The starting design is a nanobody that sits against an HMA domain-containing protein from Lupinus, using CDR2, CDR3 and a few CDR1 and framework side chains. Every structure and binding outcome here comes from computation, not experiment.

Target sequence: MKLKIVIKVAMHCPKCRTKAFQIVASANGVTSVGLEGEEKDKVIVIGDGVDPVKLVNCLRKKVGKSDIITLAEAK

Starting nanobody: QVQLVESGGGLVQSGDSLRLSCTASGRIDSSYVMGWYRQAPGKRRELVADILYNGTALYADSVKGRFTISRDNTKDTVYLQMNSLKPEDTAVYYCNAVNLRTDREYWGKGTQVTVSS

Computed backbone of the complex, before any changes:
């Protein structure tokens, strides 16, 4: 199933953001990664067969507070 | 140790294109994430784009579709192609490198980009 996932991630520094990017981009099924929000704290993930819970748990463990904001089927 | 040197900045008009380059003095292997940040007067430094060794890129929403980051790993160089420039893109642009194995972070001194209306 192709998903679009928006995750709010506590990323207080450039290095933290870089780690979050690596984690997301390396996850199975991810085809696109984006960043948005006024504080650049929302990571946009598009992928097929992506496990949103596993992804958020990895971000929480390695980067910081992370919460799924939206989870929707993508075309 | 890595030193980063940016080039390619300048004064352009709205709608123009510019290409920035950043060359590293040391070897940039697969452990490095390279990126571009920018800072306008009175504002925080903000991410523009990051790129992995394999070419996977992340863009800020304000530049997506207009800017393209790329890297030439044989030349230890990262590029930022900036199309459809707007006055709000005016800033000092900084090259950034993060070694994910050692957790070290390196910054260039920046190059000014000014977009007049």
């Amino acid at each position: 199933m192709k998903l679009k996932i928006v995750i709010k991630v506590a990323m207080h520094c450039p290095k933290c953001r870089t780690k979050a990017f690596q984690i997301v981009a390396s996850a199975n099924g991810v085809t696109s990664v984006g960043l948005e929000g006024e504080e650049k704290d929302k990571v946009i993930v598009i992928g097929d067969g992506v496990d949103p819970v596993k992804l958020v748990n990895c971000l929480r463990k390695k980067v910081g507070k992370s919460d799924i904001i939206t989870l929707a089927e993508a075309k | 140790q890595v030193q980063l040197v940016e080039s390619g900045g300048g004064l352009v008009q709205s709608g123009d294109s510019l290409r920035l380059s950043c060359t590293a003095s040391g070897r940039i292997d697969s452990s490095y994430v390279m990126g571009w940040y920018r800072q306008a007067p009175g504002k925080r430094r903000e991410l523009v784009a990051d790129i992995l060794y394999n070419g996977t890129a992340l863009y800020a929403d304000s530049v997506k579709g207009r800017f393209t980051i790329s890297r030439d790993n044989t030349k230890d160089t990262v590029y930022l192609q900036m199309n459809s420039l707007k006055p709000e893109d005016t800033a000092v642009y900084y090259c950034n490198a993060v070694n994910l194995r050692t957790d070290r972070e390196y910054w260039g001194k920046g190059t000014q980009v000014t977009v007049s209306s």

Residues are numbered sequentially along each chain, not by an antibody scheme, and mutations are always in the binder. Binder Val33, Asp50, Leu52, Thr56 and Leu58 gather around the target's helical Phe21, with Leu58 also reaching a neighboring strand. CDR3 lies against target Lys15, Thr18, Lys19 and Gln22. Each variant is built on the best design so far, called the working design, and compared with it.

Asp50Asn + Ala57Gly, placed in the starting design, shifts predicted binding very unfavorably. In CDR2, Asp50 rests on target Phe21, while Ala57 only grazes the target. The variant has no reliable pose, so the lost charge and the more flexible backbone remain only possible causes.

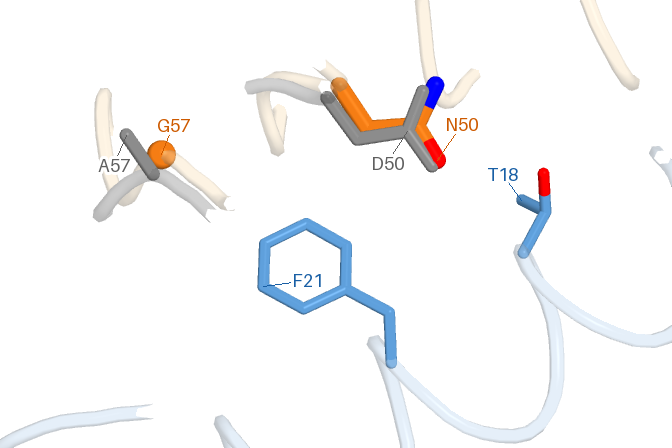
Asp50Asn + Ala57Gly near target Thr18 and Phe21, with old side chains gray, new ones orange and target residues blue. Only one of the repeated predictions is pictured each time, with dashes for its possible hydrogen bonds; the description keeps to bonds found in a majority of the models.

Asp50Leu + Leu58Ser may leave the binder about equally potent at binding the target. Both positions still touch target Phe21. Ser58 gives up leucine's packing on target Val33, Gly34 and Leu35 but hydrogen-bonds to that valine's backbone. Gains and losses may cancel, and the starting design stays.

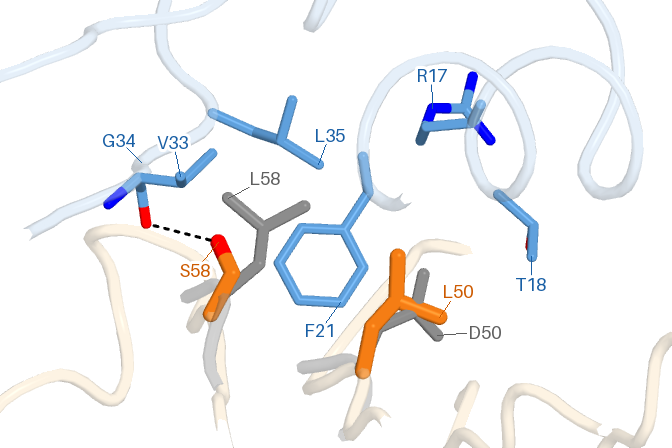
Leu58Ser + Asp50Leu beside target Phe21, Val33, Gly34 and Leu35.

If Val33Leu + Thr102Asn is introduced, the predicted verdict is severe impairment. Binder Val33, in CDR1, packs against target Thr18 and Phe21, whereas Thr102 in CDR3 has no lasting contact. A longer side chain might crowd the helix, but the pose is too uncertain to tell.

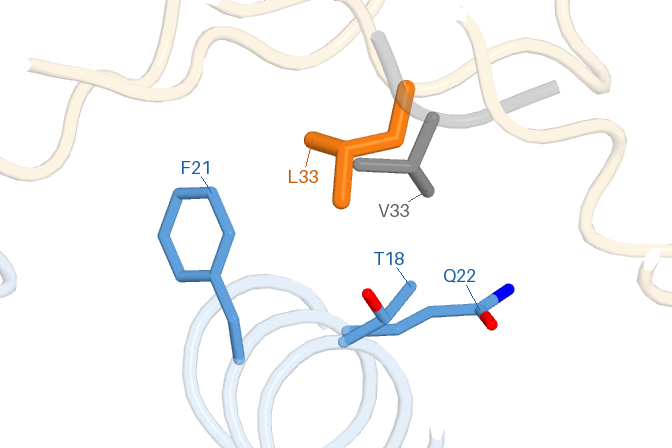
Val33Leu beside target Thr18, Phe21 and Gln22.

With Thr56Ile + Leu100Phe, predicted binding improves. Thr56 touches target Phe21, while the more hydrophobic Ile56 reaches Ala25, Thr31 and Val33, where helix meets strand. In CDR3, Phe100 keeps leucine's contact with target Gln22 but loses Lys19. Binder Tyr37 and Asp50 also gain a hydrogen bond and a salt bridge, respectively, to target Arg17. Better nonpolar packing may contribute, though neither mutation is tested alone. Both enter the working design.

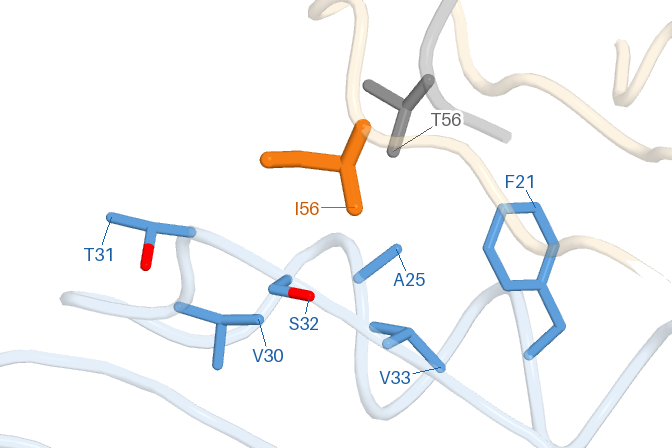
Thr56Ile among target Phe21, Ala25, Val30, Thr31 and Val33.

Leu58Tyr + Glu105Gln moves modelled binding sharply in the unfavorable direction. It puts a bulky ring where leucine fits between target Phe21 and the strand, and removes a CDR3 negative charge beside target Lys15. Either could be costly, and no trustworthy pose emerges to show how.

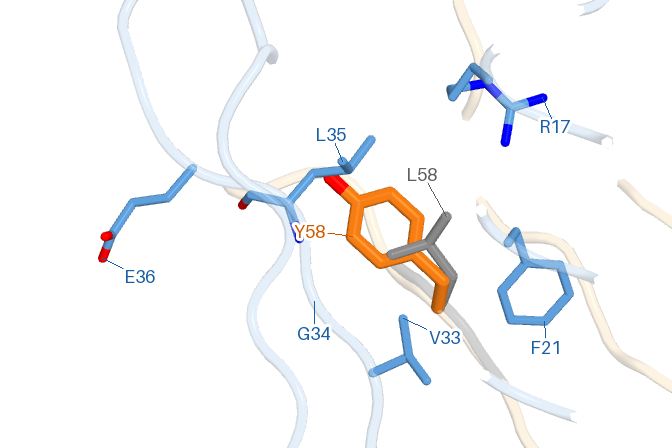
Leu58Tyr, laid onto the earlier design's pose, near target Phe21, Val33, Gly34 and Leu35.

Ala57Ser + Leu58Val is expected to make the binder far less potent. Ala57 hardly meets the target, while Leu58 spans helix and strand. A shorter valine may fail to bridge them, although the model cannot place this variant with confidence.

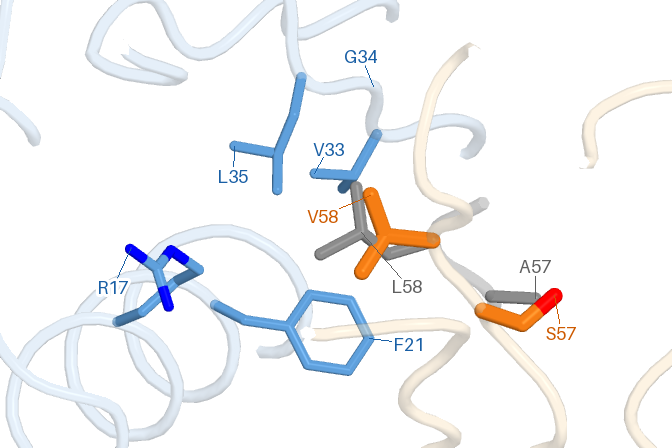
Leu58Val + Ala57Ser near target Phe21, Val33, Gly34 and Leu35.

For Asn54Ser + Val98Phe, the computed verdict is improvement. In CDR2, Ser54 loses asparagine's hydrogen bond to the backbone of target Ala25. In CDR3, Val98 touches only target Thr18, whereas Phe98 also covers Lys15 and Lys19. Lysines have long hydrocarbon stems that can pack against a ring, which plausibly outweighs the lost bond. Both mutations are carried forward.

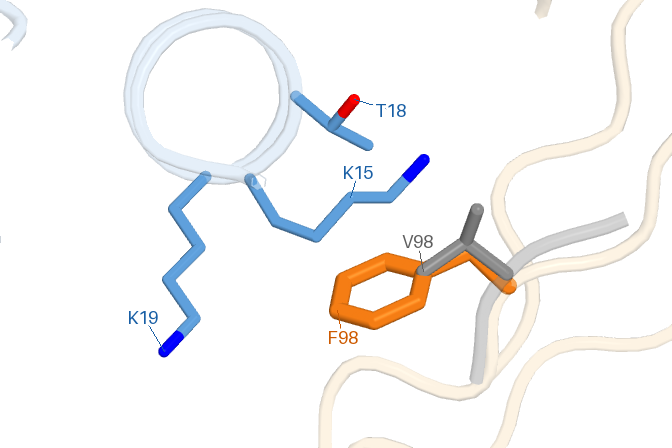
Val98Phe against target Lys15, Thr18 and Lys19.

Under Val33Gly + Ile56Phe, predicted binding worsens greatly. Glycine removes the side chain that lies on target Thr18, Phe21 and Gln22, and phenylalanine adds bulk beside target Ala25 and Thr31. A cavity or a clash is conceivable, but there is no dependable pose to inspect.

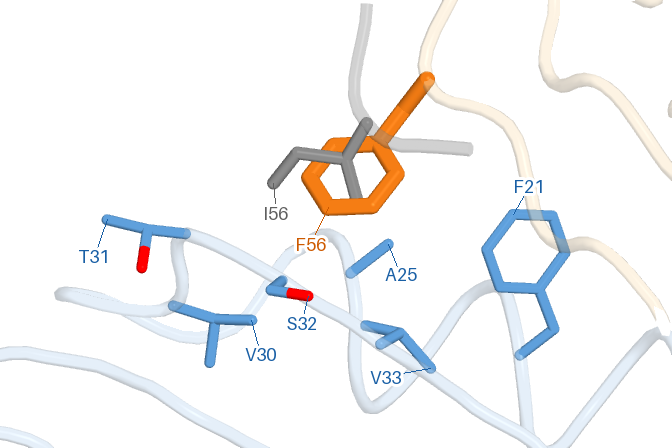
Ile56Phe near target Phe21, Ala25, Val30, Thr31 and Val33.

Asp50Glu + Leu58Phe, placed in the working design, shifts computed binding strongly for the worse. Asp50 forms a salt bridge with target Arg17, and both original residues touch target Phe21. Enlarging the two together may overfill this space, though the variant's placement is unresolved.

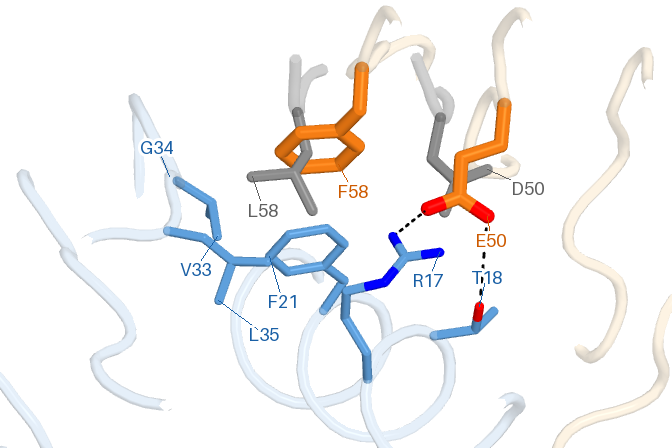
Leu58Phe + Asp50Glu near target Arg17, Phe21, Val33 and Leu35.

Leu52Ile + Glu105Asp may render the binder more potent, according to the prediction. Ile52 keeps target Phe21 and Ala25 but lets go of Gln22. The shorter Asp105 preserves the salt bridge to target Lys15, and binder Asn96 gains a hydrogen bond to the same lysine. That extra bond may help, although the contacts change too little to settle the cause. The pair joins the working design.

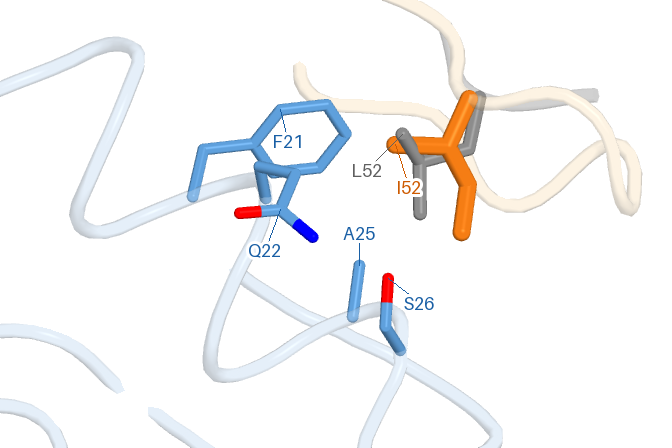
Leu52Ile beside target Phe21, Gln22, Ala25 and Ser26.

If Phe98Leu + Asp105Tyr is introduced, the modelled result is impairment. Leu98 touches the same target residues as the ring it replaces. Tyr105 still packs on target Lys15 but cannot form the salt bridge, and Asn96 loses its hydrogen bond. New hydrogen bonds from binder Tyr37 and Asp103 apparently do not compensate.

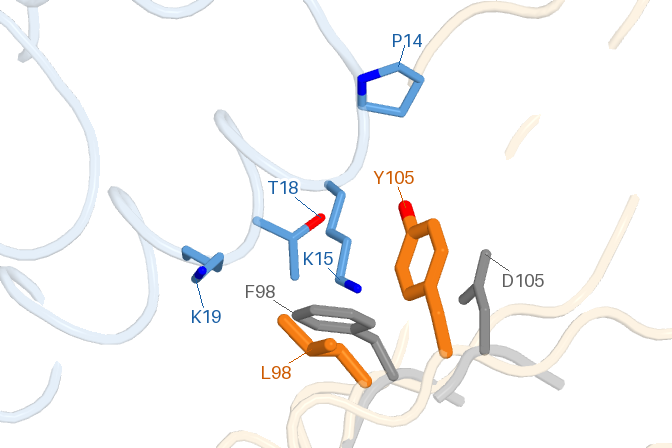
Phe98Leu + Asp105Tyr near target Pro14, Lys15, Thr18 and Lys19.

With Ile56Arg + Phe100Leu, computed binding falls steeply. Arg56 trades isoleucine's packing on target Val30 for hydrogen bonds to the backbone of Val30 and Thr31, while Leu100 regains target Lys19. These contacts do not explain the drop. Sheltering arginine's charge from water, or losing the ring at 100, may cost more than the new contacts return.

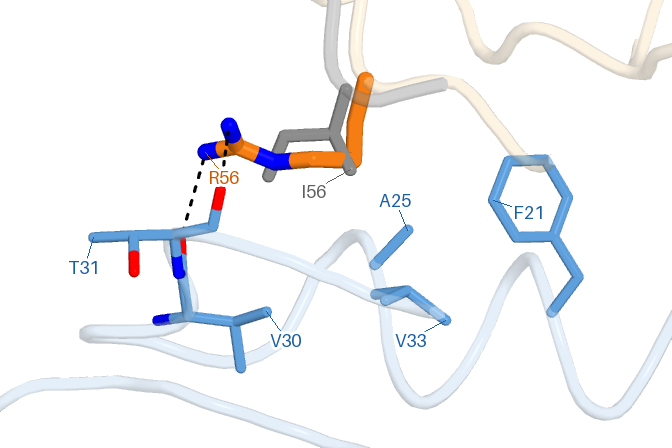
Ile56Arg beside target Ala25, Val30 and Thr31.

Leu58Tyr + Phe98Leu shifts predicted binding far in the unfavorable direction. Tyr58 retains target Phe21, Gly34 and Leu35 but misses Val33. Leu98 misses target Lys19, and the Asn96 hydrogen bond disappears. Poorer fit at both sites is a reasonable inference.

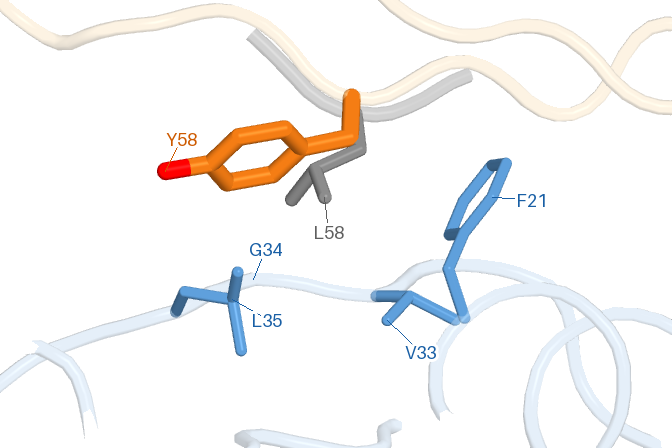
Leu58Tyr against target Phe21, Val33, Gly34 and Leu35.

Ile51Trp + Leu58Asn is predicted to leave the binder much less potent. Ile51, in CDR2, only brushes target Phe21, so tryptophan might disturb the nanobody itself. Asparagine puts a polar amide in place of leucine's nonpolar contact. With no credible pose, both explanations are tentative.

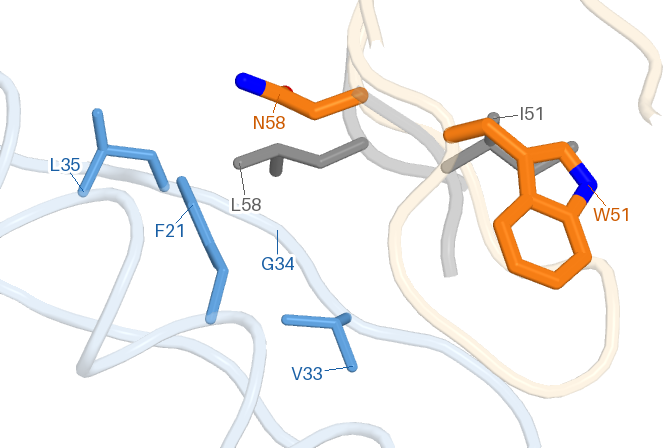
Leu58Asn + Ile51Trp near target Phe21, Val33, Gly34 and Leu35.

For Ile56Thr + Leu58Ser, the expected verdict is heavy impairment. Thr56 keeps only target Ala25 and Ser58 only target Phe21, so both lose the strands, and the Asn96 hydrogen bond goes too. Serine was tolerated earlier alongside Leu50, when it made a backbone hydrogen bond that is absent here. Its effect seems to depend on its surroundings.

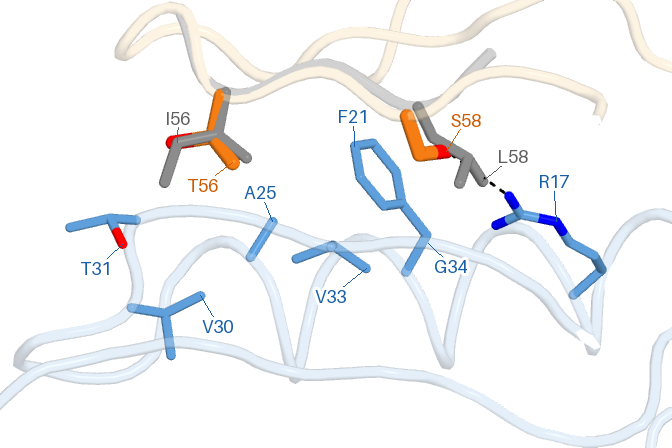
Ile56Thr + Leu58Ser near target Phe21, Ala25, Thr31 and Val33.

With Phe98Leu + Asp103Tyr, modelled binding worsens. Leu98 again falls short of target Lys19. In CDR3, Tyr103 replaces the salt bridge to that lysine with packing and makes a backbone hydrogen bond to target Lys15, while Asn96 loses its bond. Giving up both the ring and the charge pair may be responsible, and the working design is unchanged.

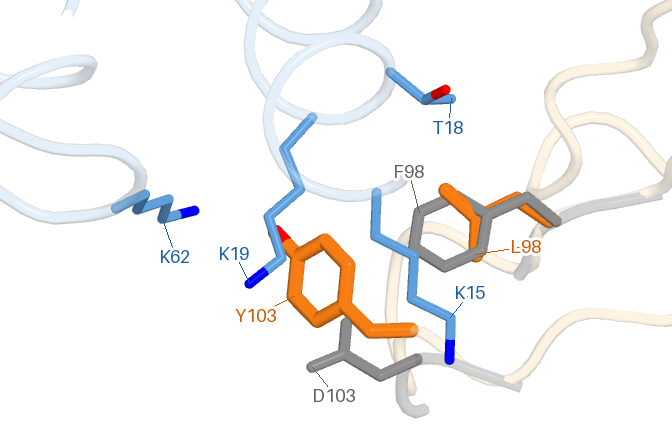
Phe98Leu + Asp103Tyr near target Lys15, Thr18 and Lys19.

The best design overall carries Leu52Ile + Asn54Ser + Thr56Ile + Val98Phe + Leu100Phe + Glu105Asp. It is predicted to bind far better than the start, with a confidently modelled interface.

Final nanobody: QVQLVESGGGLVQSGDSLRLSCTASGRIDSSYVMGWYRQAPGKRRELVADIIYSGIALYADSVKGRFTISRDNTKDTVYLQMNSLKPEDTAVYYCNAFNFRTDRDYWGKGTQVTVSS

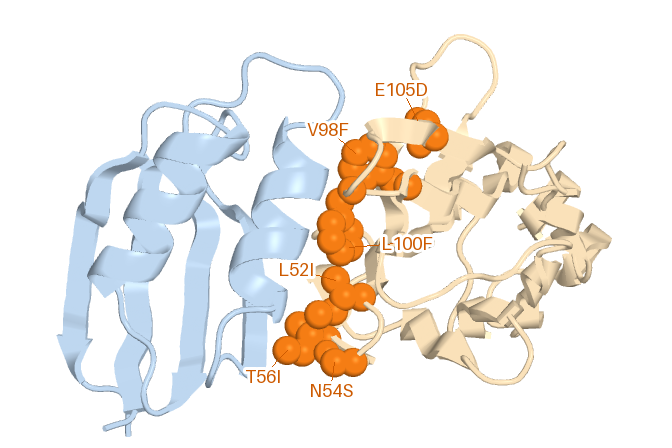
The final complex, with the target pale blue, the binder pale orange and the changed side chains as orange spheres.

Against this target, the predictions favor medium-sized, branched hydrophobic side chains around Phe21 and the adjoining strands. Binder Val33 and Ile52 lie on the helix, Ile56 covers target Ala25, Val30 and Thr31, and Leu58 connects target Phe21 to Val33, Gly34 and Leu35. Binder Asp50 also touches Phe21, although a variant with leucine there holds its ground.

In CDR3, the predictions favor aromatic rings and negative charges. Phe98 covers target Lys15, Thr18 and Lys19, and Phe100 meets target Gln22. Asp103 pairs with target Lys19, while Asp105 and Asn96 hold target Lys15. Framework Asp61 adds a salt bridge to target Lys40.

The predictions disfavor variants that resize binder Val33, put rings at 56 or 58, put arginine at 56, shrink Phe98 or remove the CDR3 acids. Small or polar replacements for Leu58 usually fare badly as well. Because every mutation is tested with a partner, these preferences are inferred from combinations and are not established for single residues.